Q: The target is a universal stress protein from Burkholderia.

Target sequence: MYERIFAALDGSRSARLALDEAITLARDSGSLIIALCVVSDTPRIADVDSGYIDQRDPAGLAADEAAIAASDAETAFQLAGVRGIAQTIDACGENVSDVLARAAAEYDADLIVIGTHGRRGVRRLLLGSVAESLVRIADRPVLVVREGARACAGM

Starting binder: MKEIIINNEELADEFIDSVERNRPVRPIFLSLLRRLIEFHVFTNDPIPERELIFAVKGKDENTTYYFVFTKEDDGKVRLEYAKIEKQ

Co-folded model of the target and the binder:
Amino acid sequence: MYERIFAALDGSRSARLALDEAITLARDSGSLIIALCVVSDTPRIADVDSGYIDQRDPAGLAADEAAIAASDAETAFQLAGVRGIAQTIDACGENVSDVLARAAAEYDADLIVIGTHGRRGVRRLLLGSVAESLVRIADRPVLVVREGARACAGM
Amino acid sequence: MKEIIINNEELADEFIDSVERNRPVRPIFLSLLRRLIEFHVFTNDPIPERELIFAVKGKDENTTYYFVFTKEDDGKVRLEYAKIEKQ
Repeated sequence: MYERIFAALDGSRSARLALDEAITLARDSGSLIIALCVVSDTPRIADVDSGYIDQRDPAGLAADEAAIAASDAETAFQLAGVRGIAQTIDACGENVSDVLARAAAEYDADLIVIGTHGRRGVRRLLLGSVAESLVRIADRPVLVVREGARACAGM
Repeated sequence: MKEIIINNEELADEFIDSVERNRPVRPIFLSLLRRLIEFHVFTNDPIPERELIFAVKGKDENTTYYFVFTKEDDGKVRLEYAKIEKQ
């Protein structure tokens, strides 16, 4: 049986779906949920190949956005009656997936839960960059939660 | 009661039992399967809005097993798996 579930937060709908799955699992098992939101306030150099101006790491958040995501997670824990803590951590210029993997190890988590957009059409198992990196580098099981497709959309 | 389709349950059990990591993956996999059964049997929700992808590294660190749980339009729950080897 698993005792500690580590959930990655980034304020996205996919991350909230992942948190909901973690809550459901914890309700069944009595596990503690450790939710972590990574703060990335350092601007990145623009990716000229994509044509976008410099933006924060998509998996990292500004400090105020991270605080909101953590507060929302605490509210969700309380409403669901599950044991959980939500925290923020500054990446300090480090890759978000490395921060998440190290934090999950430090909490001795039995399972990592993370949301992703995922892509269809090219590869069924194509994960977002953070989720793909985390599966590669984590030394524990990873549950990736993806928003489901509707029957008539993009079969 | 709605039917749950397990494409290769016996093989999945063997692969999970062969994982040498310190984390117990078999109870986690069975908990996910049980959740899908309970959701499918005890709710009238038409279609789940999410897909669950459970990733576990094998004994050979170059191998990752993926188990994908989806609810189909006809209300059946599908489990698919893939084995991916890093070169």

A: All structures and binding outcomes here are predicted, not measured.

Q: What does I to W at position 53 of the binder do?

A: It ranks far worse in the prediction. I53, on the first strand, makes a backbone hydrogen bond with the target's V144. With tryptophan, the binder cannot be placed reliably. The bulky ring probably keeps the two strands from pairing, and I53 stays.

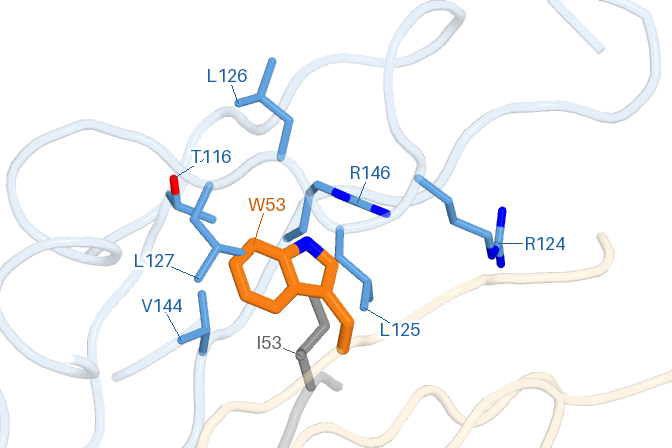
The I to W mutation at position 53, overlaid on the earlier pose near the target's L127, V144 and R146, with the old side chain gray, the new one orange and target residues blue. Dashes in these pictures mark polar contacts in a single prediction; the discussion ignores those that don't recur across predictions.

Q: What about L to M at position 32, in the second helix?

A: Computed binding goes up, making this the running best. Leucine lies against the target's L25 and L143. Methionine instead meets Y2, D110 and P141, with a backbone-mediated hydrogen bond to Y2. The binder's R35 also reaches the target's M1, and its F39 reaches the target's D28. A flexible, nonpolar side chain may let the helix settle more comfortably.

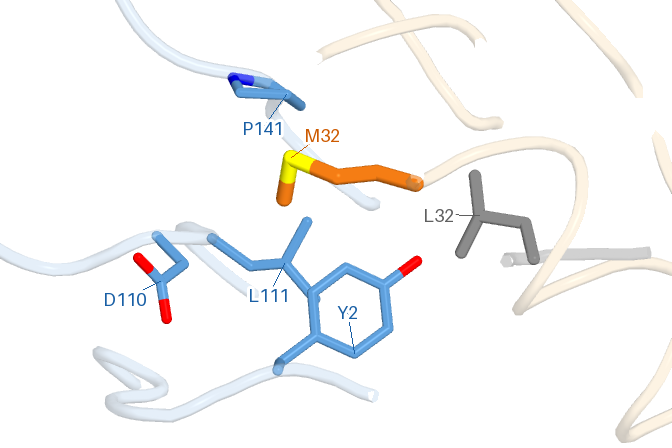
The L to M mutation at position 32 near the target's Y2, D110, L111 and P141, with the old binder overlaid on the new pose.

Q: And S to E at position 18, in the first helix?

A: The prediction is about level. Neither residue keeps up a contact with the target, so the added charge has no apparent partner there. Serine is retained.

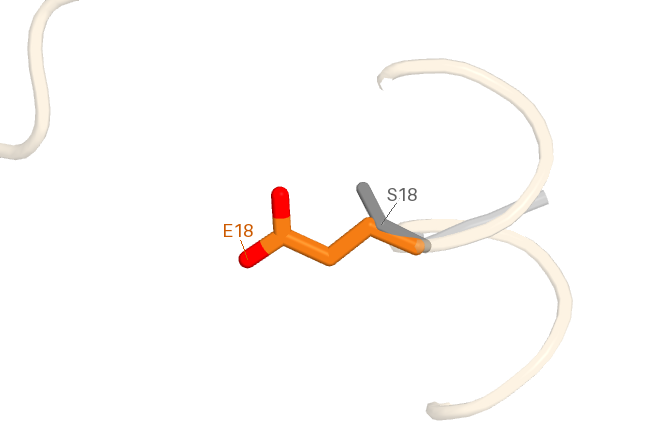
The S to E mutation at position 18, with no target residue close enough to draw.

Q: How does R to L at position 50 fare?

A: It ranks about the same, and arginine stays. On the first strand, R50 forms a salt bridge with the target's E21 and touches V145. Leucine gives up the bridge, keeps V145 and adds L17, while the binder's D73 meets the target's R150. Nonpolar contact may make up for the lost charge pair.

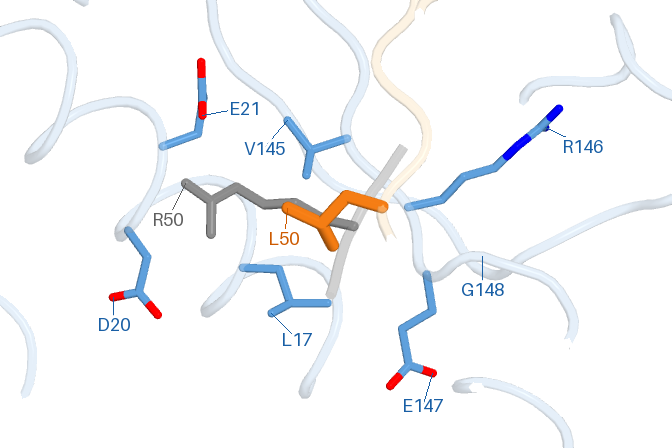
The R to L mutation at position 50 beside the target's L17, E21 and V145.

Q: What happens with F to D at position 29, in the second helix?

A: This comes out ahead in the prediction and becomes the running best. Phenylalanine rests on the target's R140 and P141, whereas aspartate hydrogen-bonds to its Y2. The binder's I28 gains the target's M1 and Y2. The binder's M32 picks up L25, leaving D110, P141 and its hydrogen bond to Y2. A short polar group seems to anchor the helix toward the target's N-terminus.

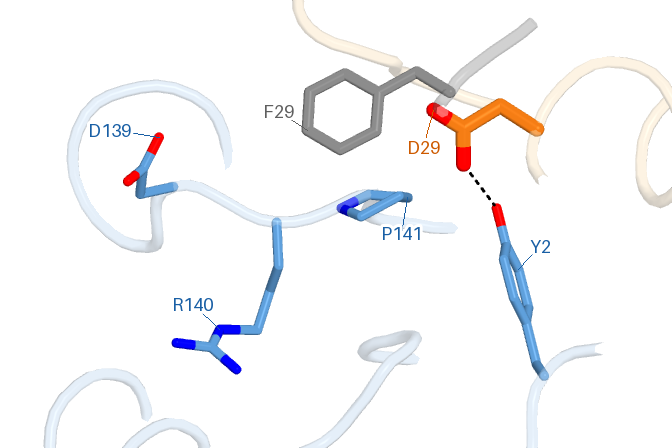
The F to D mutation at position 29 near the target's Y2, R140 and P141.

Q: And D to M at that same position?

A: Predicted binding is far weaker, so D29 stays. Methionine cannot reproduce the hydrogen bond to the target's Y2 and lies on P141, as phenylalanine did. The binder's I28 and M32 revert to their previous arrangement. Both nonpolar residues trail aspartate, suggesting that the polar link matters more than covering P141.

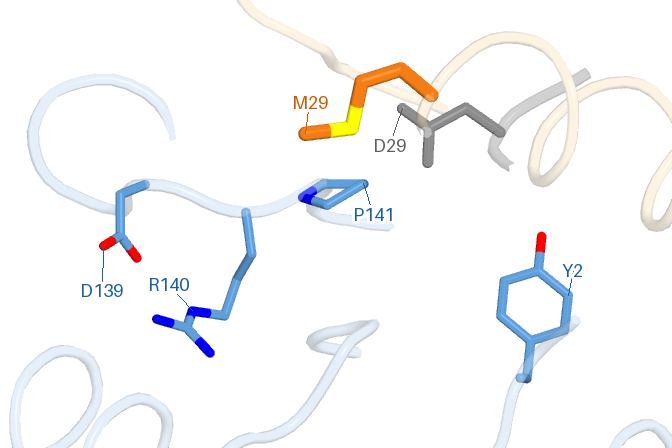
The D to M mutation at position 29 near the target's Y2, R140 and P141.

Q: What about P to N at position 24, in a binder loop?

A: The calculation favors it, and N24 joins M32 and D29 in the running best. Neither proline nor asparagine holds a target contact. Elsewhere, the binder's F54 gains the target's L111, its M1 loses L125, and its D73 loses a salt bridge with R150. These shifts do not clearly explain the result, though removing proline's rigid ring may relax the loop before the second helix.

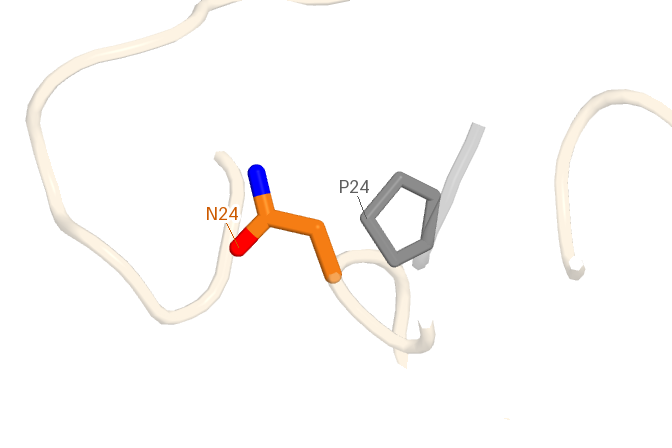
The P to N mutation at position 24, with no target residue within drawing range.

Q: How does F to H at position 15 compare?

A: It ranks worse in the prediction and is dropped. Neither side chain on this first helix engages the target steadily. Yet the binder's F39 and F54 lose the target's L25 and L111, respectively, while its L36 gains L25 and its D29 and V56 gain P141. The more polar histidine may disturb the binder's own packing and shift the interface indirectly.

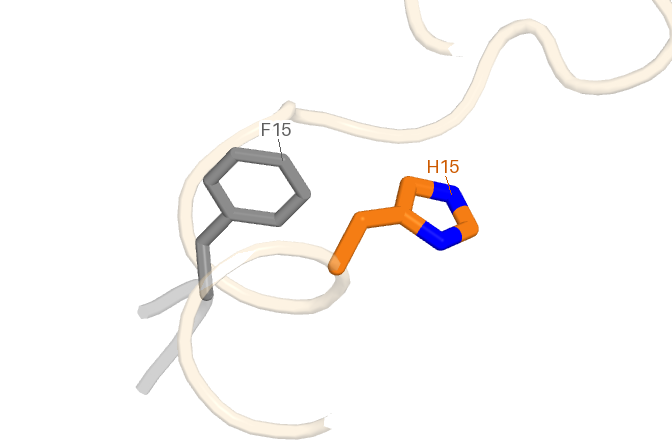
The F to H mutation at position 15, with the old binder overlaid on the new pose and no target residue near enough to show.

Q: What does F to M at position 54 do?

A: Computed binding goes down sharply, and phenylalanine stays. From the first strand, F54 covers the target's L111, P141 and L143, while methionine only grazes P141, V142 and L143. The binder's I53 and Y66 lose side-chain contact with V144 and V135, and its K57 loses a hydrogen bond to the A138 backbone. The binder's M32 and L36 gain L111 and L25, but this hydrophobic patch appears to need the broad ring.

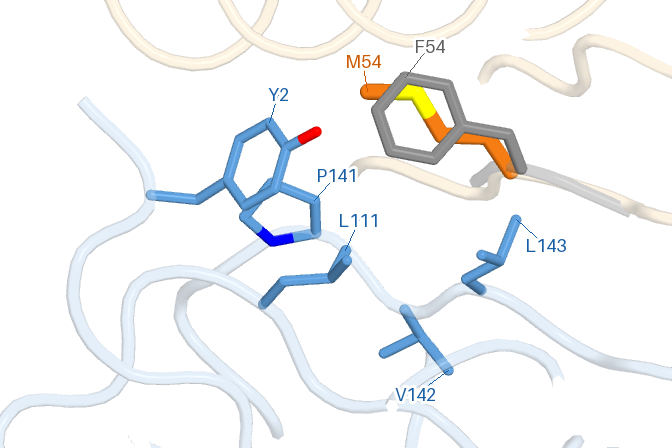
The F to M mutation at position 54 against the target's L111, P141, V142 and L143.

Q: And L to F at position 36, in the second helix?

A: That is strongly disfavored by the calculation and is not kept. Leucine just brushes the target's E21, L25 and L143, while phenylalanine presses on L25 and L143. However, the binder's I28 loses the target's M1 and Y2, and its D29 trades the Y2 hydrogen bond for contact with P141. The ring may push the helix out of place, at a cost that a new salt bridge from the binder's E51 to the target's R124 does not repay.

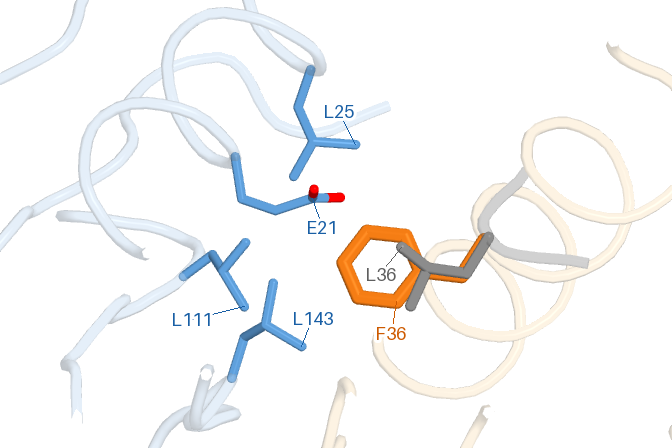
The L to F mutation at position 36 among the target's E21, L25, L111 and L143.

Q: What about F to L at position 39, further along that helix?

A: Computed binding hardly changes, and F39 remains. Phenylalanine touches the target's L25 and D28, while the smaller leucine meets T24. The binder's K57 also loses its hydrogen bond to the target's A138 backbone. This spot seems to accept either nonpolar shape.

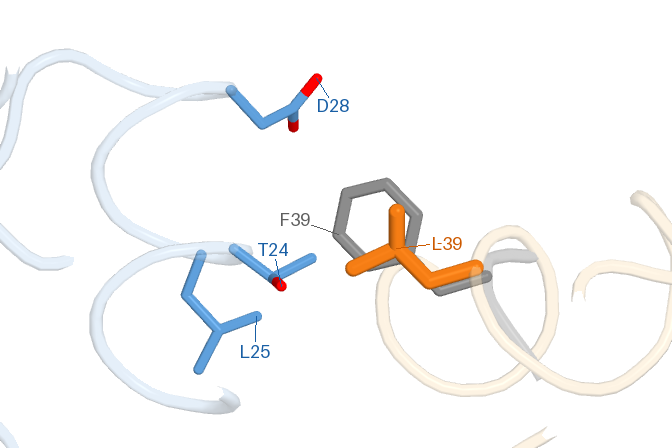
The F to L mutation at position 39 beside the target's T24, L25 and D28.

Q: How does Y to W at position 66, on the second strand, turn out?

A: It comes out behind in the prediction, so tyrosine stays. Y66 leans on the target's V135, and tryptophan keeps that contact while adding L125 and L127. The contacts do not account for the decline, though the larger ring may be awkward to fit.

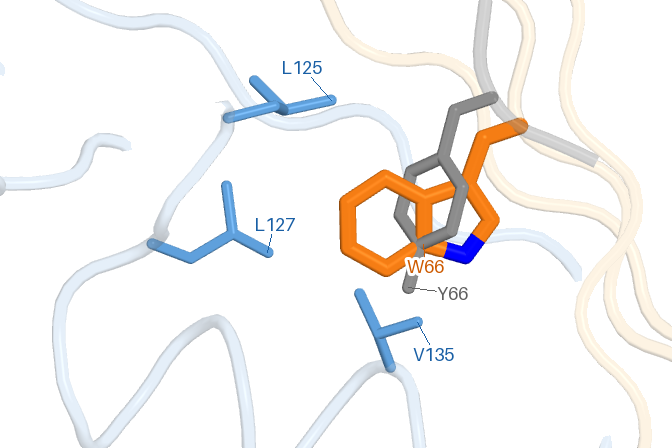
The Y to W mutation at position 66 near the target's L125, L127 and V135.

Q: And M to E at the binder's position 1?

A: Predicted binding is weaker, and methionine is kept. It lies along the target's R124, whereas glutamate finds no lasting contact despite its complementary charge. Nonpolar contact with the arginine's long side chain may be more useful at this chain end.

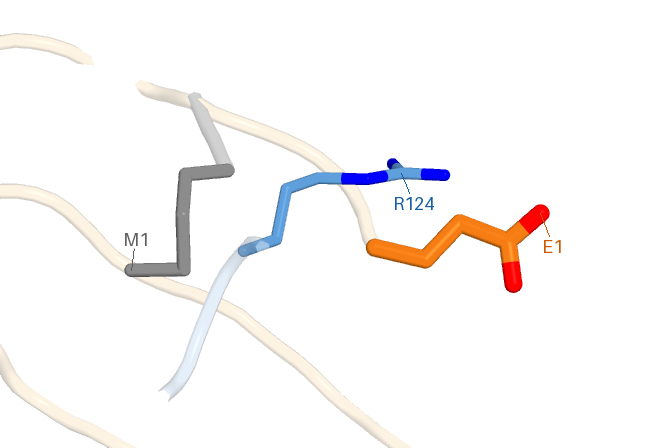
The M to E mutation at position 1 near the target's R124, with the old binder overlaid on the new pose.

Q: What happens with L to I at position 36?

A: Computed binding goes down, leaving L36 in place. Isoleucine swaps leucine's light touch on the target's E21, L25 and L143 for firmer contact with L143, and the binder's I53 loses side-chain contact with V144. Like phenylalanine, it makes closer contact yet ranks worse, so leucine's shape probably suits the spacing between helix and target.

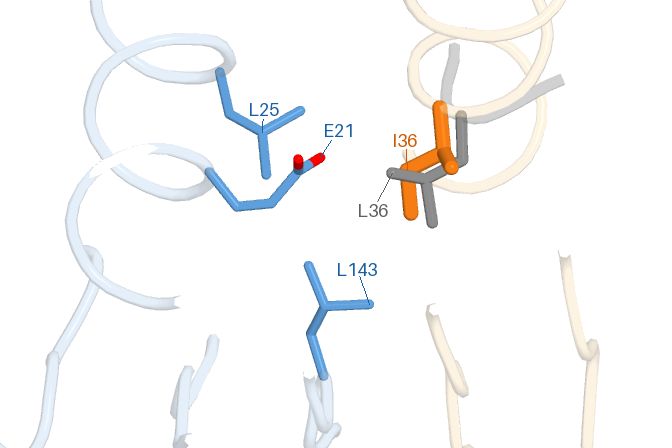
The L to I mutation at position 36 near the target's E21, L25 and L143.

Q: What about M to D at position 32?

A: It falls far behind in the prediction, so M32 stays. Methionine spans the target's Y2 and L25, but aspartate reaches only Y2. The binder's I28 loses the target's M1 and Y2, and its D29 loses the Y2 hydrogen bond, although its M1 and V56 gain L125 and P141. A short, charged group probably suits this greasy surface poorly, especially with the binder's D29 nearby.

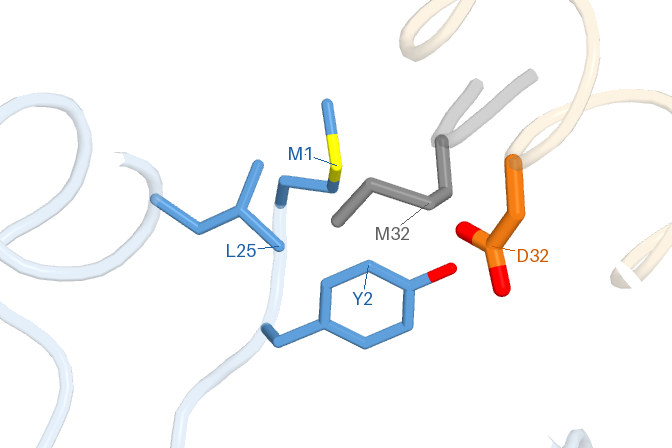
The M to D mutation at position 32 near the target's M1, Y2 and L25.

Q: How does E to D at position 80, on the third strand, do?

A: The calculation rates them about equally, and E80 stays. Its starting salt bridge with the target's R124 is already absent in the running best, and aspartate has no steady partner either. The binder's M1 gains the target's L125, to little apparent effect.

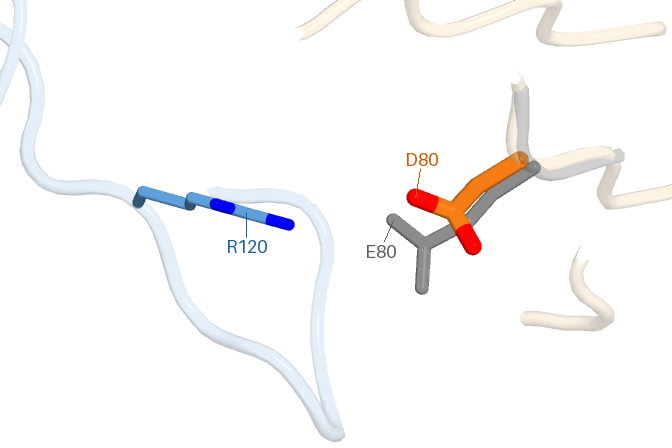
The E to D mutation at position 80 near the target's R120.

Q: And R to N at position 35, in the second helix?

A: Predicted binding is essentially unchanged, and arginine is retained. R35 touches the target's M1 and forms a salt bridge with its D28, while the shorter asparagine only skims both. The binder's M1 again gains the target's L125. The salt bridge seems to contribute little overall.

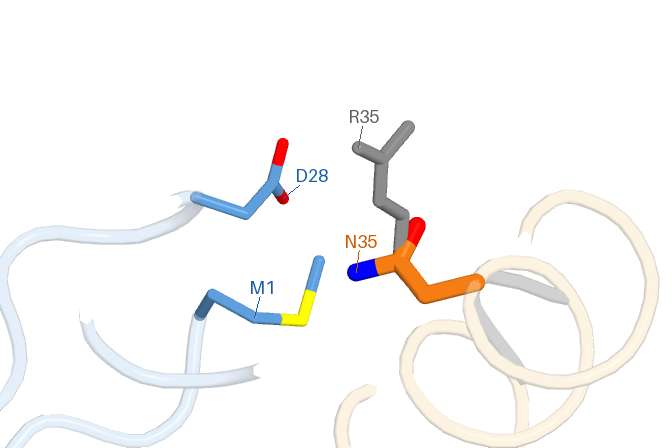
The R to N mutation at position 35 beside the target's M1 and D28.

Q: Which design is best overall?

A: The one combining L to M at position 32, F to D at position 29 and P to N at position 24. It ranks far better than the start, with a confidently predicted interface.

Final binder: MKEIIINNEELADEFIDSVERNRNVRPIDLSMLRRLIEFHVFTNDPIPERELIFAVKGKDENTTYYFVFTKEDDGKVRLEYAKIEKQ

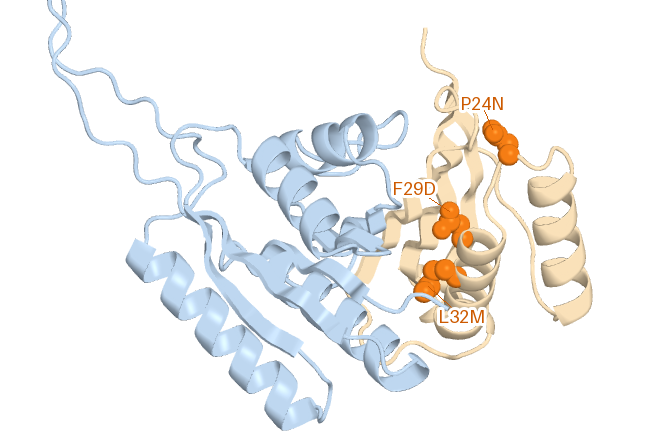
The whole final complex, with the target pale blue, the binder pale orange and side chains that differ from the start as orange spheres.

Q: What does this target want from a binder?

A: The predictions favor a strand paired with the target's own, with backbone hydrogen bonds from binder residues 51, 53 and 55 to the target's R146, V144 and V142. They prefer isoleucine to tryptophan at 53, and an aromatic ring at 54 over the target's L111, P141 and L143.

On the second helix, they favor aspartate at 29 to hydrogen-bond with the target's Y2, flexible methionine at 32 to span Y2 and L25, and leucine at 36. Asparagine at 24 and phenylalanine at 15 appear to help indirectly. Binder positions 18, 35, 39, 50 and 80 tolerate the substitutions tried, even where a salt bridge is lost.

The calculation disfavors extra bulk at 36, 53 and 66, isoleucine at 36, nonpolar residues at 29, and acidic ones at 1 and 32. Added contact alone does not ensure stronger predicted binding, particularly when it costs the helix its hold on the target's Y2.